# Fitting an antibody to a site of mixed charge and hydrophobicity

A surface that sets hydrophobic side chains beside charged ones poses a chemical problem. Burying the hydrocarbon is favorable, but any charge buried with it loses water and needs a partner in return. The target here, a DUF4258 domain-containing protein from a Candidatus Pacearchaeota archaeon, offers such a surface to an antibody Fv. All structures and binding outcomes below are computed, and none is measured.

Target sequence: MKIILTQHVKEQMEERGISEDEIINTIKYPENTRKIDELYYAQKKTAQGTIEVVYEKQSYIKVITVYPL

Starting antibody: VH: QVQLQESGPGLVKPSETLSLTCTVSGGSIDGHPWSWIRQPPGKGLEWIGYILNPEYTKYNPSLKSRVTISVDTAKNQFSLNLNSVTAADTAVYYCARLDVRVSSSGSYTFVMDVWGQGTPVTVSS VL: DIVMTQSPLSLPVTPGEPASMSCRSSQSLLDSEGNNYLDWYLQKPGQSPQLLIYLVSNRASGVSDRFSGSGSGTNFTLKISRVEAEDVGVYYCMQLLRLPRTFGPGTKVDIK

Numbering runs sequentially along each chain, and antibody residues are marked heavy or light. Each step makes one or more replacements in the working design, the best so far, and is judged against it.

## The acidic loop and its surroundings

Step 1 combines heavy E55V and F110V. Heavy Glu55 hydrogen-bonds to target Thr6 and the backbone of His8, while heavy Phe110 lies against target Ile36 and Asp37. The variant is a far poorer predicted binder, with no reliable placement on the target. Valine lacks both the carboxylate and the broad ring, and either loss could be responsible.

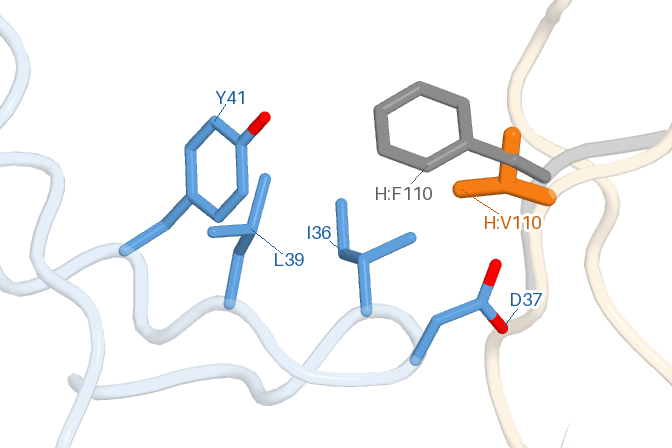
Heavy F110V is overlaid on the earlier pose near target Ile36, Asp37, Leu39 and Tyr41, with the old side chain gray, the new one orange and target residues blue. Each close-up shows one of several predicted models, with close polar atoms joined by dashes; the text goes by what most predictions agree on, which may be fewer bonds.

Light R101P, in step 2, replaces an arginine that forms salt bridges with Asp37 and Glu38 in the target's acidic loop. The result is a much poorer predicted binder whose position is uncertain. Proline removes the positive charge and constrains the backbone, probably leaving CDR-L3 ill suited to these acids.

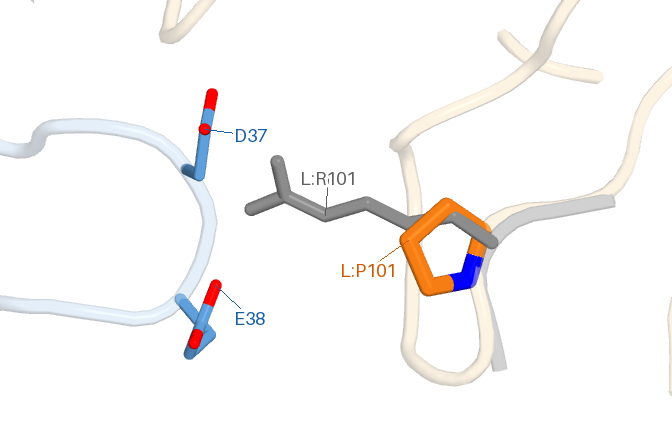
Light R101P is overlaid on the earlier pose beside target Asp37 and Glu38.

Step 3 brings heavy E55K, K58Q and V100D with light L96V. Besides heavy Glu55, these affect heavy Lys58, paired with target Glu56; heavy Val100, resting on target Ile36; and light Leu96, grazing target Asp37. This is a far poorer predicted binder, and no dependable complex emerges. The lost salt bridge, the reversed charge and an acid beside isoleucine are all plausible causes.

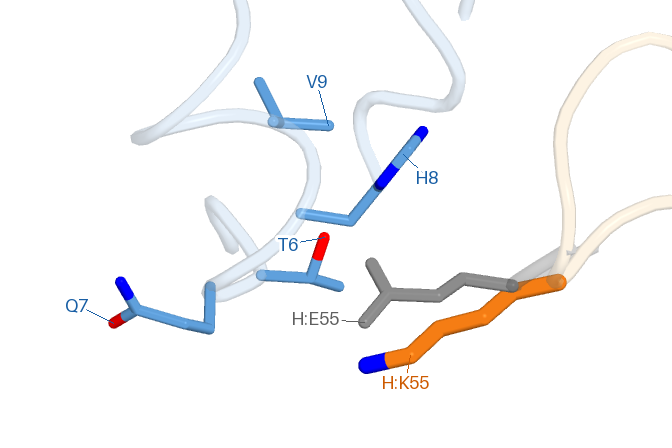
Heavy E55K is shown with target Thr6, Gln7, His8 and Val9.

In step 4, heavy T109N replaces a threonine hydrogen-bonded to target Asp37. It gives a poorer predicted binder. The asparagine only brushes target Ile36, and the bonds from heavy Tyr50 and the heavy Phe110 backbone to the acidic loop also disappear. A wider loosening around that loop seems to outweigh gains at target Arg16 and Tyr41.

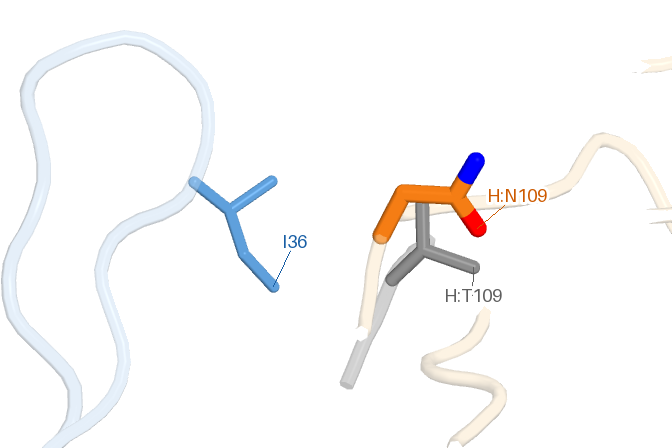
Heavy T109N appears near target Ile36, with the old binder overlaid on the new pose.

## CDR-H2 and the target's strands

Step 5 pairs heavy E55A with Y56K. Next to heavy Glu55 and its bonds, heavy Tyr56 covers target Leu39 and Ile64 and hydrogen-bonds to Glu56. The pair makes a far poorer predicted binder that cannot be placed with confidence. Lysine might complement the target's acid, but it would cover the hydrocarbon less well, and alanine's side chain cannot hydrogen-bond.

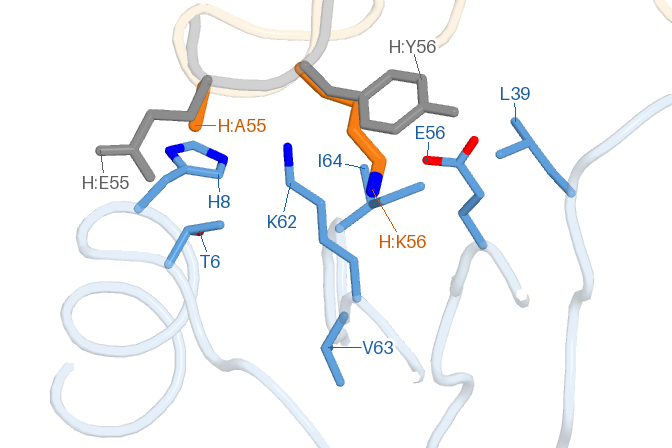
Heavy Y56K and E55A are overlaid on the earlier pose among target Thr6, His8, Leu39, Glu56 and Ile64.

Heavy P54T, E55H, Y56K and Y108W make up step 6. Beyond the two positions just discussed, heavy Pro54 skims target His8, and heavy Tyr108 leans on target Arg34 and Ile36. Again the variant is a much poorer predicted binder without a settled pose. Because CDR-H2 changes so heavily, this says little about tryptophan itself.

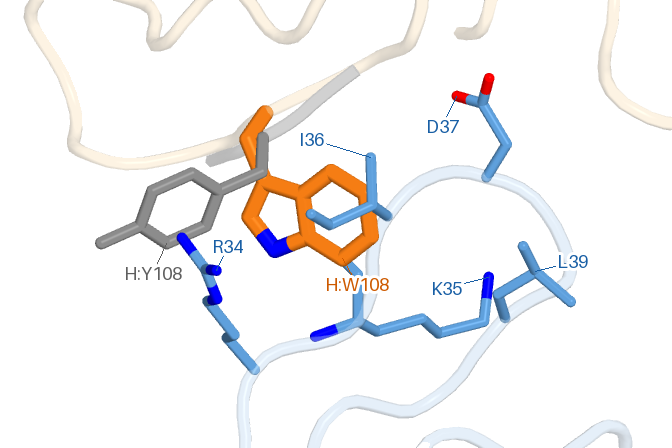
Heavy Y108W is overlaid on the earlier pose near target Arg34, Lys35 and Ile36.

Step 7 uses heavy Y56G and light Y37K, exchanging the ring over target Leu39 and Ile64 and another against target Asp37. A far poorer predicted binder results, with its docking unresolved. Glycine would leave the hydrophobic patch uncovered and make the loop more flexible, though the light replacement may contribute.

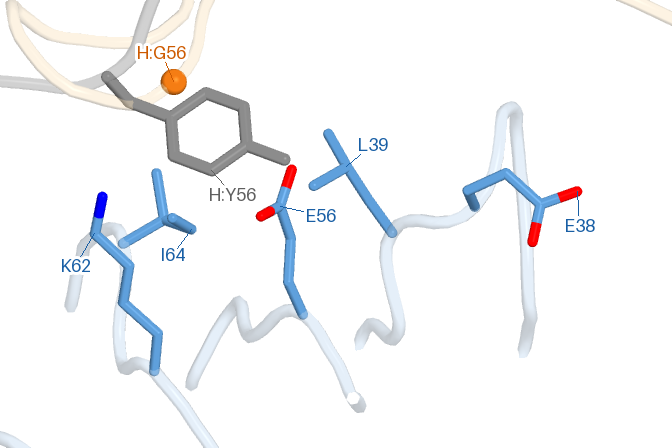
Heavy Y56G is shown with target Glu38, Leu39, Glu56, Lys62 and Ile64.

Step 8 joins heavy Y50W, L52G and E55Y to light L99H. Heavy Tyr50 hydrogen-bonds to target Glu38, which light Leu99 just reaches; heavy Leu52 meets target Ile64; and heavy Glu55 holds target Thr6 and His8. This too is a far poorer predicted binder with no trustworthy pose. Adding bulky rings while removing leucine's side chain may spoil the loop's fit.

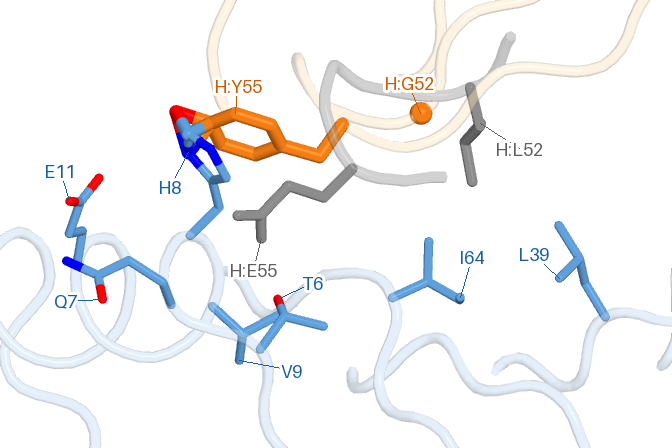
Heavy E55Y and L52G are shown near target Thr6, His8, Leu39 and Ile64.

## The helix face and the heavy loops

Step 9 introduces heavy G31I, at a position without lasting target contact, and heavy P54K, where proline skims target His8. The variant is a better predicted binder, and both replacements enter the working design. The lysine settles against target His8, and heavy Asn53 gains hydrogen bonds to target His8 and Gln12, although heavy Glu55 loses its bond to the target backbone. Releasing proline's constraint may seat CDR-H2 better on the helix. The isoleucine makes no steady contact here, but an indirect contribution remains possible.

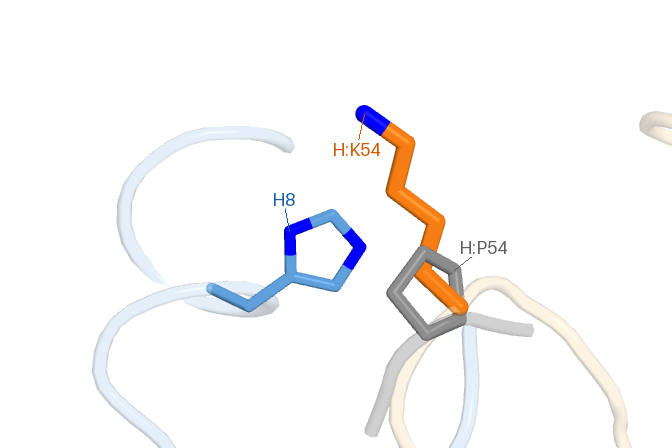
Heavy P54K is shown beside target His8.

Step 10 combines heavy N53T, Y56K and Y108D with light L96N. Heavy Asn53 bonds to target His8, Gln12, Thr65 and the Ile64 backbone; the heavy tyrosines cover target Leu39, Ile64 and Ile36; and light Leu96 grazes target Asp37. The outcome is a far poorer predicted binder, not reliably docked. Disturbing a polar network while putting charges on hydrophobic surfaces offers several likely explanations.

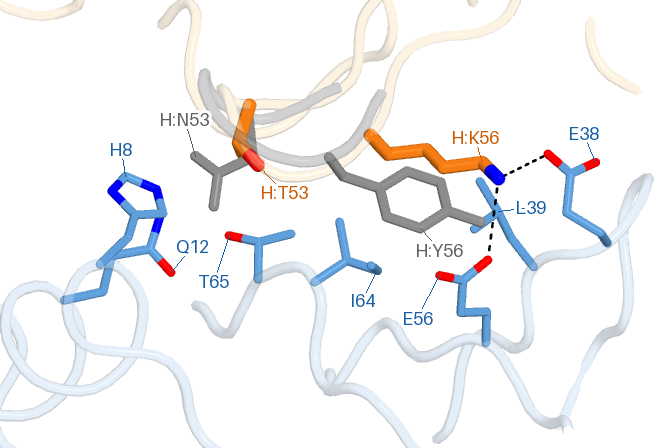
Heavy Y56K and N53T are shown among target His8, Gln12, Leu39, Glu56, Ile64 and Thr65.

Heavy Y108R stands alone in step 11, replacing the ring against target Arg34 and Ile36. It yields a much poorer predicted binder with no clear binding position. Arginine probably covers the isoleucine less well and brings positive charge close to target Arg34 and Lys35.

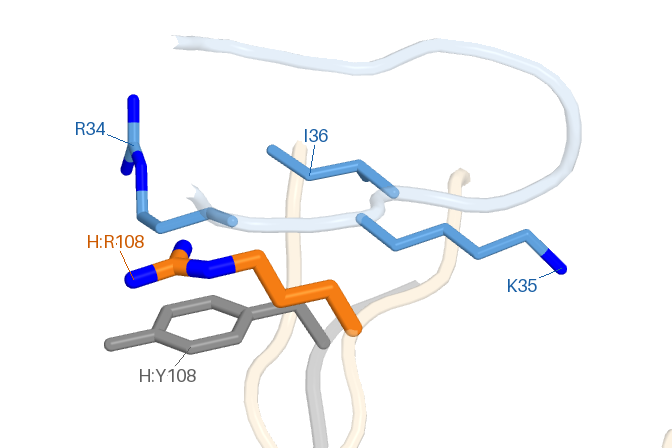
Heavy Y108R is overlaid on the earlier pose beside target Arg34, Lys35 and Ile36.

Step 12 makes heavy W34L and V100I with light E33K and R101K. Heavy Trp34 and light Glu33 have no persistent target contacts, heavy Val100 rests on target Ile36, and light Arg101 pairs with the acidic loop. Together they give a better predicted binder, and all are carried forward.

Heavy Ile100 now reaches target Tyr41 as well as Ile36, and heavy Ile31 meets target Tyr67. Salt bridges form from heavy Asp30 to target Arg16 and from heavy Lys58 to target Glu38. Yet light Lys101 only brushes target Asp37, heavy Tyr50 and Thr109 lose their bonds to the acidic loop, and the other two new residues stay clear of the target. Broader hydrophobic contact and rearranged charge pairs may compensate, though no single replacement can be credited.

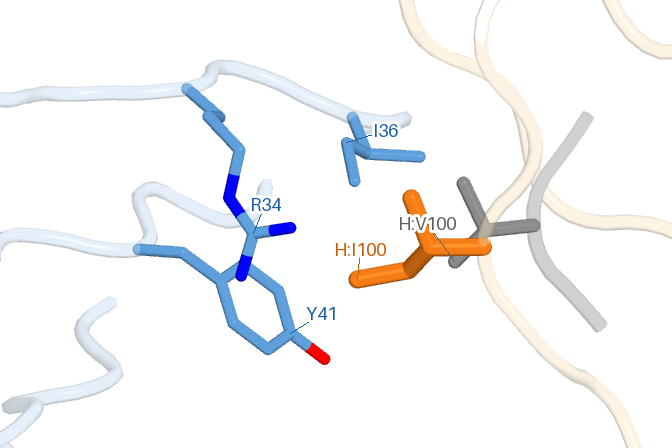
Heavy V100I is shown with target Arg34, Ile36 and Tyr41.

In step 13, heavy F110N replaces a ring that now spans target Ile36, Asp37, Leu39 and Tyr41. The variant is a far poorer predicted binder. Of these contacts, asparagine keeps only target Ile36, and the salt bridges to target Arg16 and Glu38 vanish. A small polar amide apparently cannot fill this largely hydrophobic space.

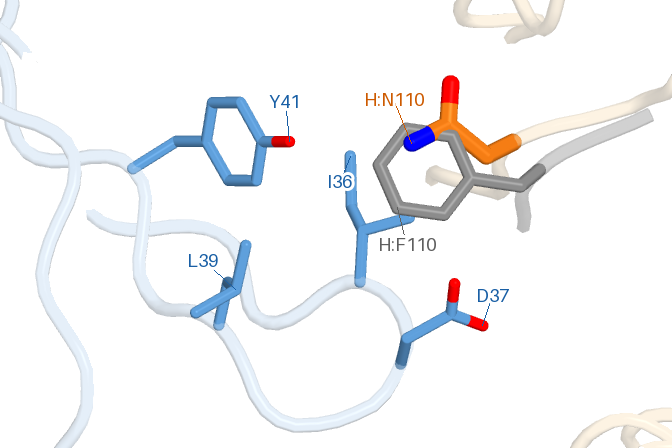
Heavy F110N is shown among target Ile36, Asp37, Leu39 and Tyr41.

Step 14, heavy N53Q, lengthens the amide that links target His8 and Gln12 with Thr65 and the Ile64 backbone. This makes a poorer predicted binder. Glutamine keeps the helix bonds but loses those to the strand, and the salt bridges to target Arg16 and Glu38 go, although hydrogen bonds to the acidic loop return. The extra methylene probably disturbs the spacing between helix and strand partners.

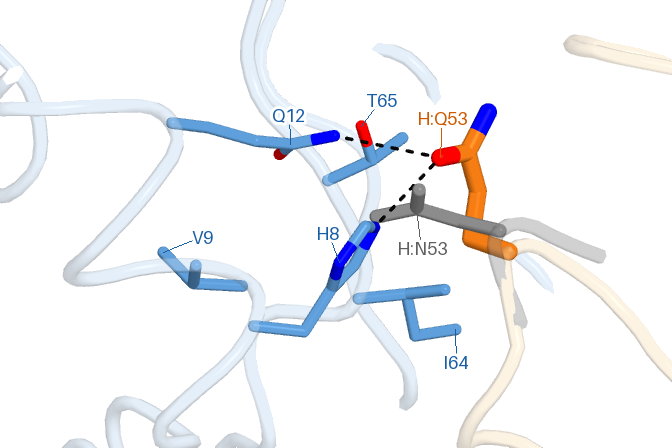
Heavy N53Q is shown with target His8, Val9, Gln12, Ile64 and Thr65.

Step 15 couples heavy K54P, at the contact with target His8, to heavy F110G, at the ring over target Ile36, Leu39 and Tyr41. The result is a much poorer predicted binder with an undetermined pose. Proline was compatible with docking in the starting antibody, so losing the ring is the likelier cause.

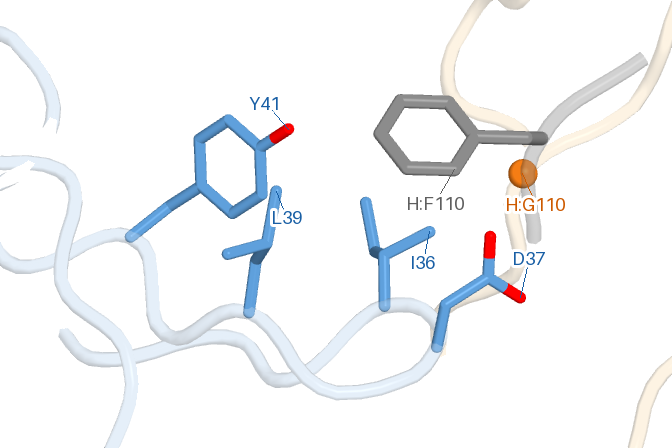
Heavy F110G is shown among target Ile36, Asp37, Leu39 and Tyr41.

Step 16 makes heavy P33L, where the CDR-H1 proline has no sustained target contact. This variant is a better predicted binder and becomes the working design. Leucine reaches target Leu39, while heavy Asp30 and Leu52 gain contacts with target Thr65, and heavy Glu55 with target Val9. Heavy Tyr56 and Lys58 lose their polar links to target Glu56, and heavy Asn53 its bond to target Thr65. The added hydrophobic cover, perhaps helped by a freer backbone, seems to outweigh those losses.

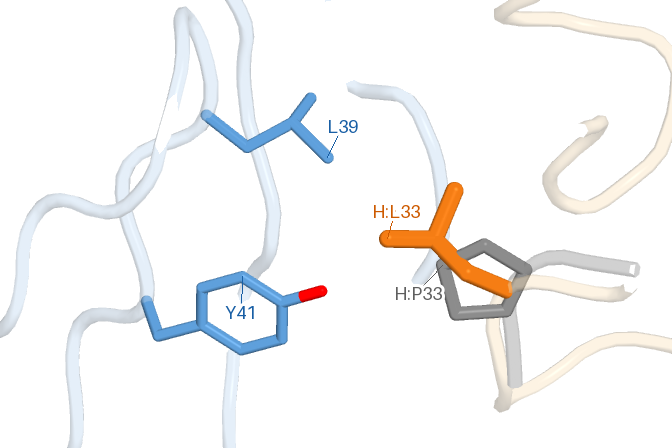
Heavy P33L is shown beside target Leu39 and Tyr41.

## What the target wants from a binder

The best design overall carries heavy G31I, P33L, W34L, P54K and V100I with light E33K and R101K. It is a far better predicted binder than the starting antibody, and its interface is modelled with confidence.

Final antibody: VH: QVQLQESGPGLVKPSETLSLTCTVSGGSIDIHLLSWIRQPPGKGLEWIGYILNKEYTKYNPSLKSRVTISVDTAKNQFSLNLNSVTAADTAVYYCARLDIRVSSSGSYTFVMDVWGQGTPVTVSS VL: DIVMTQSPLSLPVTPGEPASMSCRSSQSLLDSKGNNYLDWYLQKPGQSPQLLIYLVSNRASGVSDRFSGSGSGTNFTLKISRVEAEDVGVYYCMQLLRLPKTFGPGTKVDIK

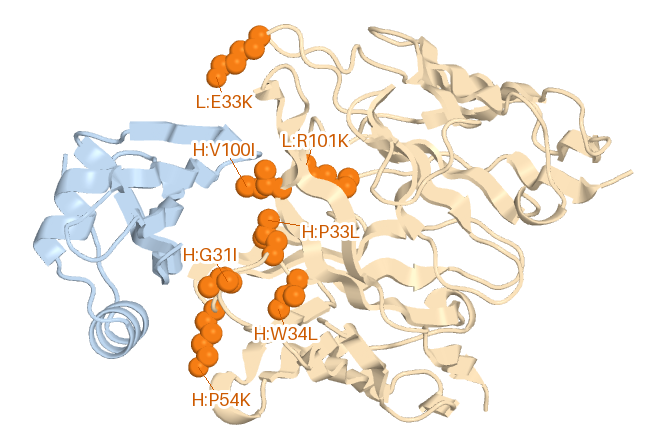
The final complex shows the target in pale blue, the antibody in pale orange and side chains that differ from the start as orange spheres.

The predictions favor broad hydrophobic cover of the target's strands. Heavy Phe110 and Ile100 meet target Ile36 and Tyr41, heavy Tyr108 lies over target Arg34 and Ile36, and heavy Leu33, Leu52 and Tyr56 share target Leu39 and Ile64. Single replacements support the aromatic rings at heavy 108 and 110 and the leucine at heavy 33.

Around this core, they favor polar groups of suitable length and charge. Heavy Asn53 links the target's helix to its strand, heavy Asp30 pairs with target Arg16, and heavy Glu55 engages target Thr6 and Lys62. In the final model, light Lys101 and heavy Lys58 pair with target Asp37 and Glu38, respectively.

They disfavor small or polar residues at heavy 110, arginine at heavy 108, glutamine at heavy 53, asparagine at heavy 109 and proline at light 101. Heavy Glu55 and Tyr56 also look worth keeping, although neither is ever changed alone. Individual polar bonds can be traded away, but the predicted gains all leave the heavy chain's aromatic contacts with the strands in place.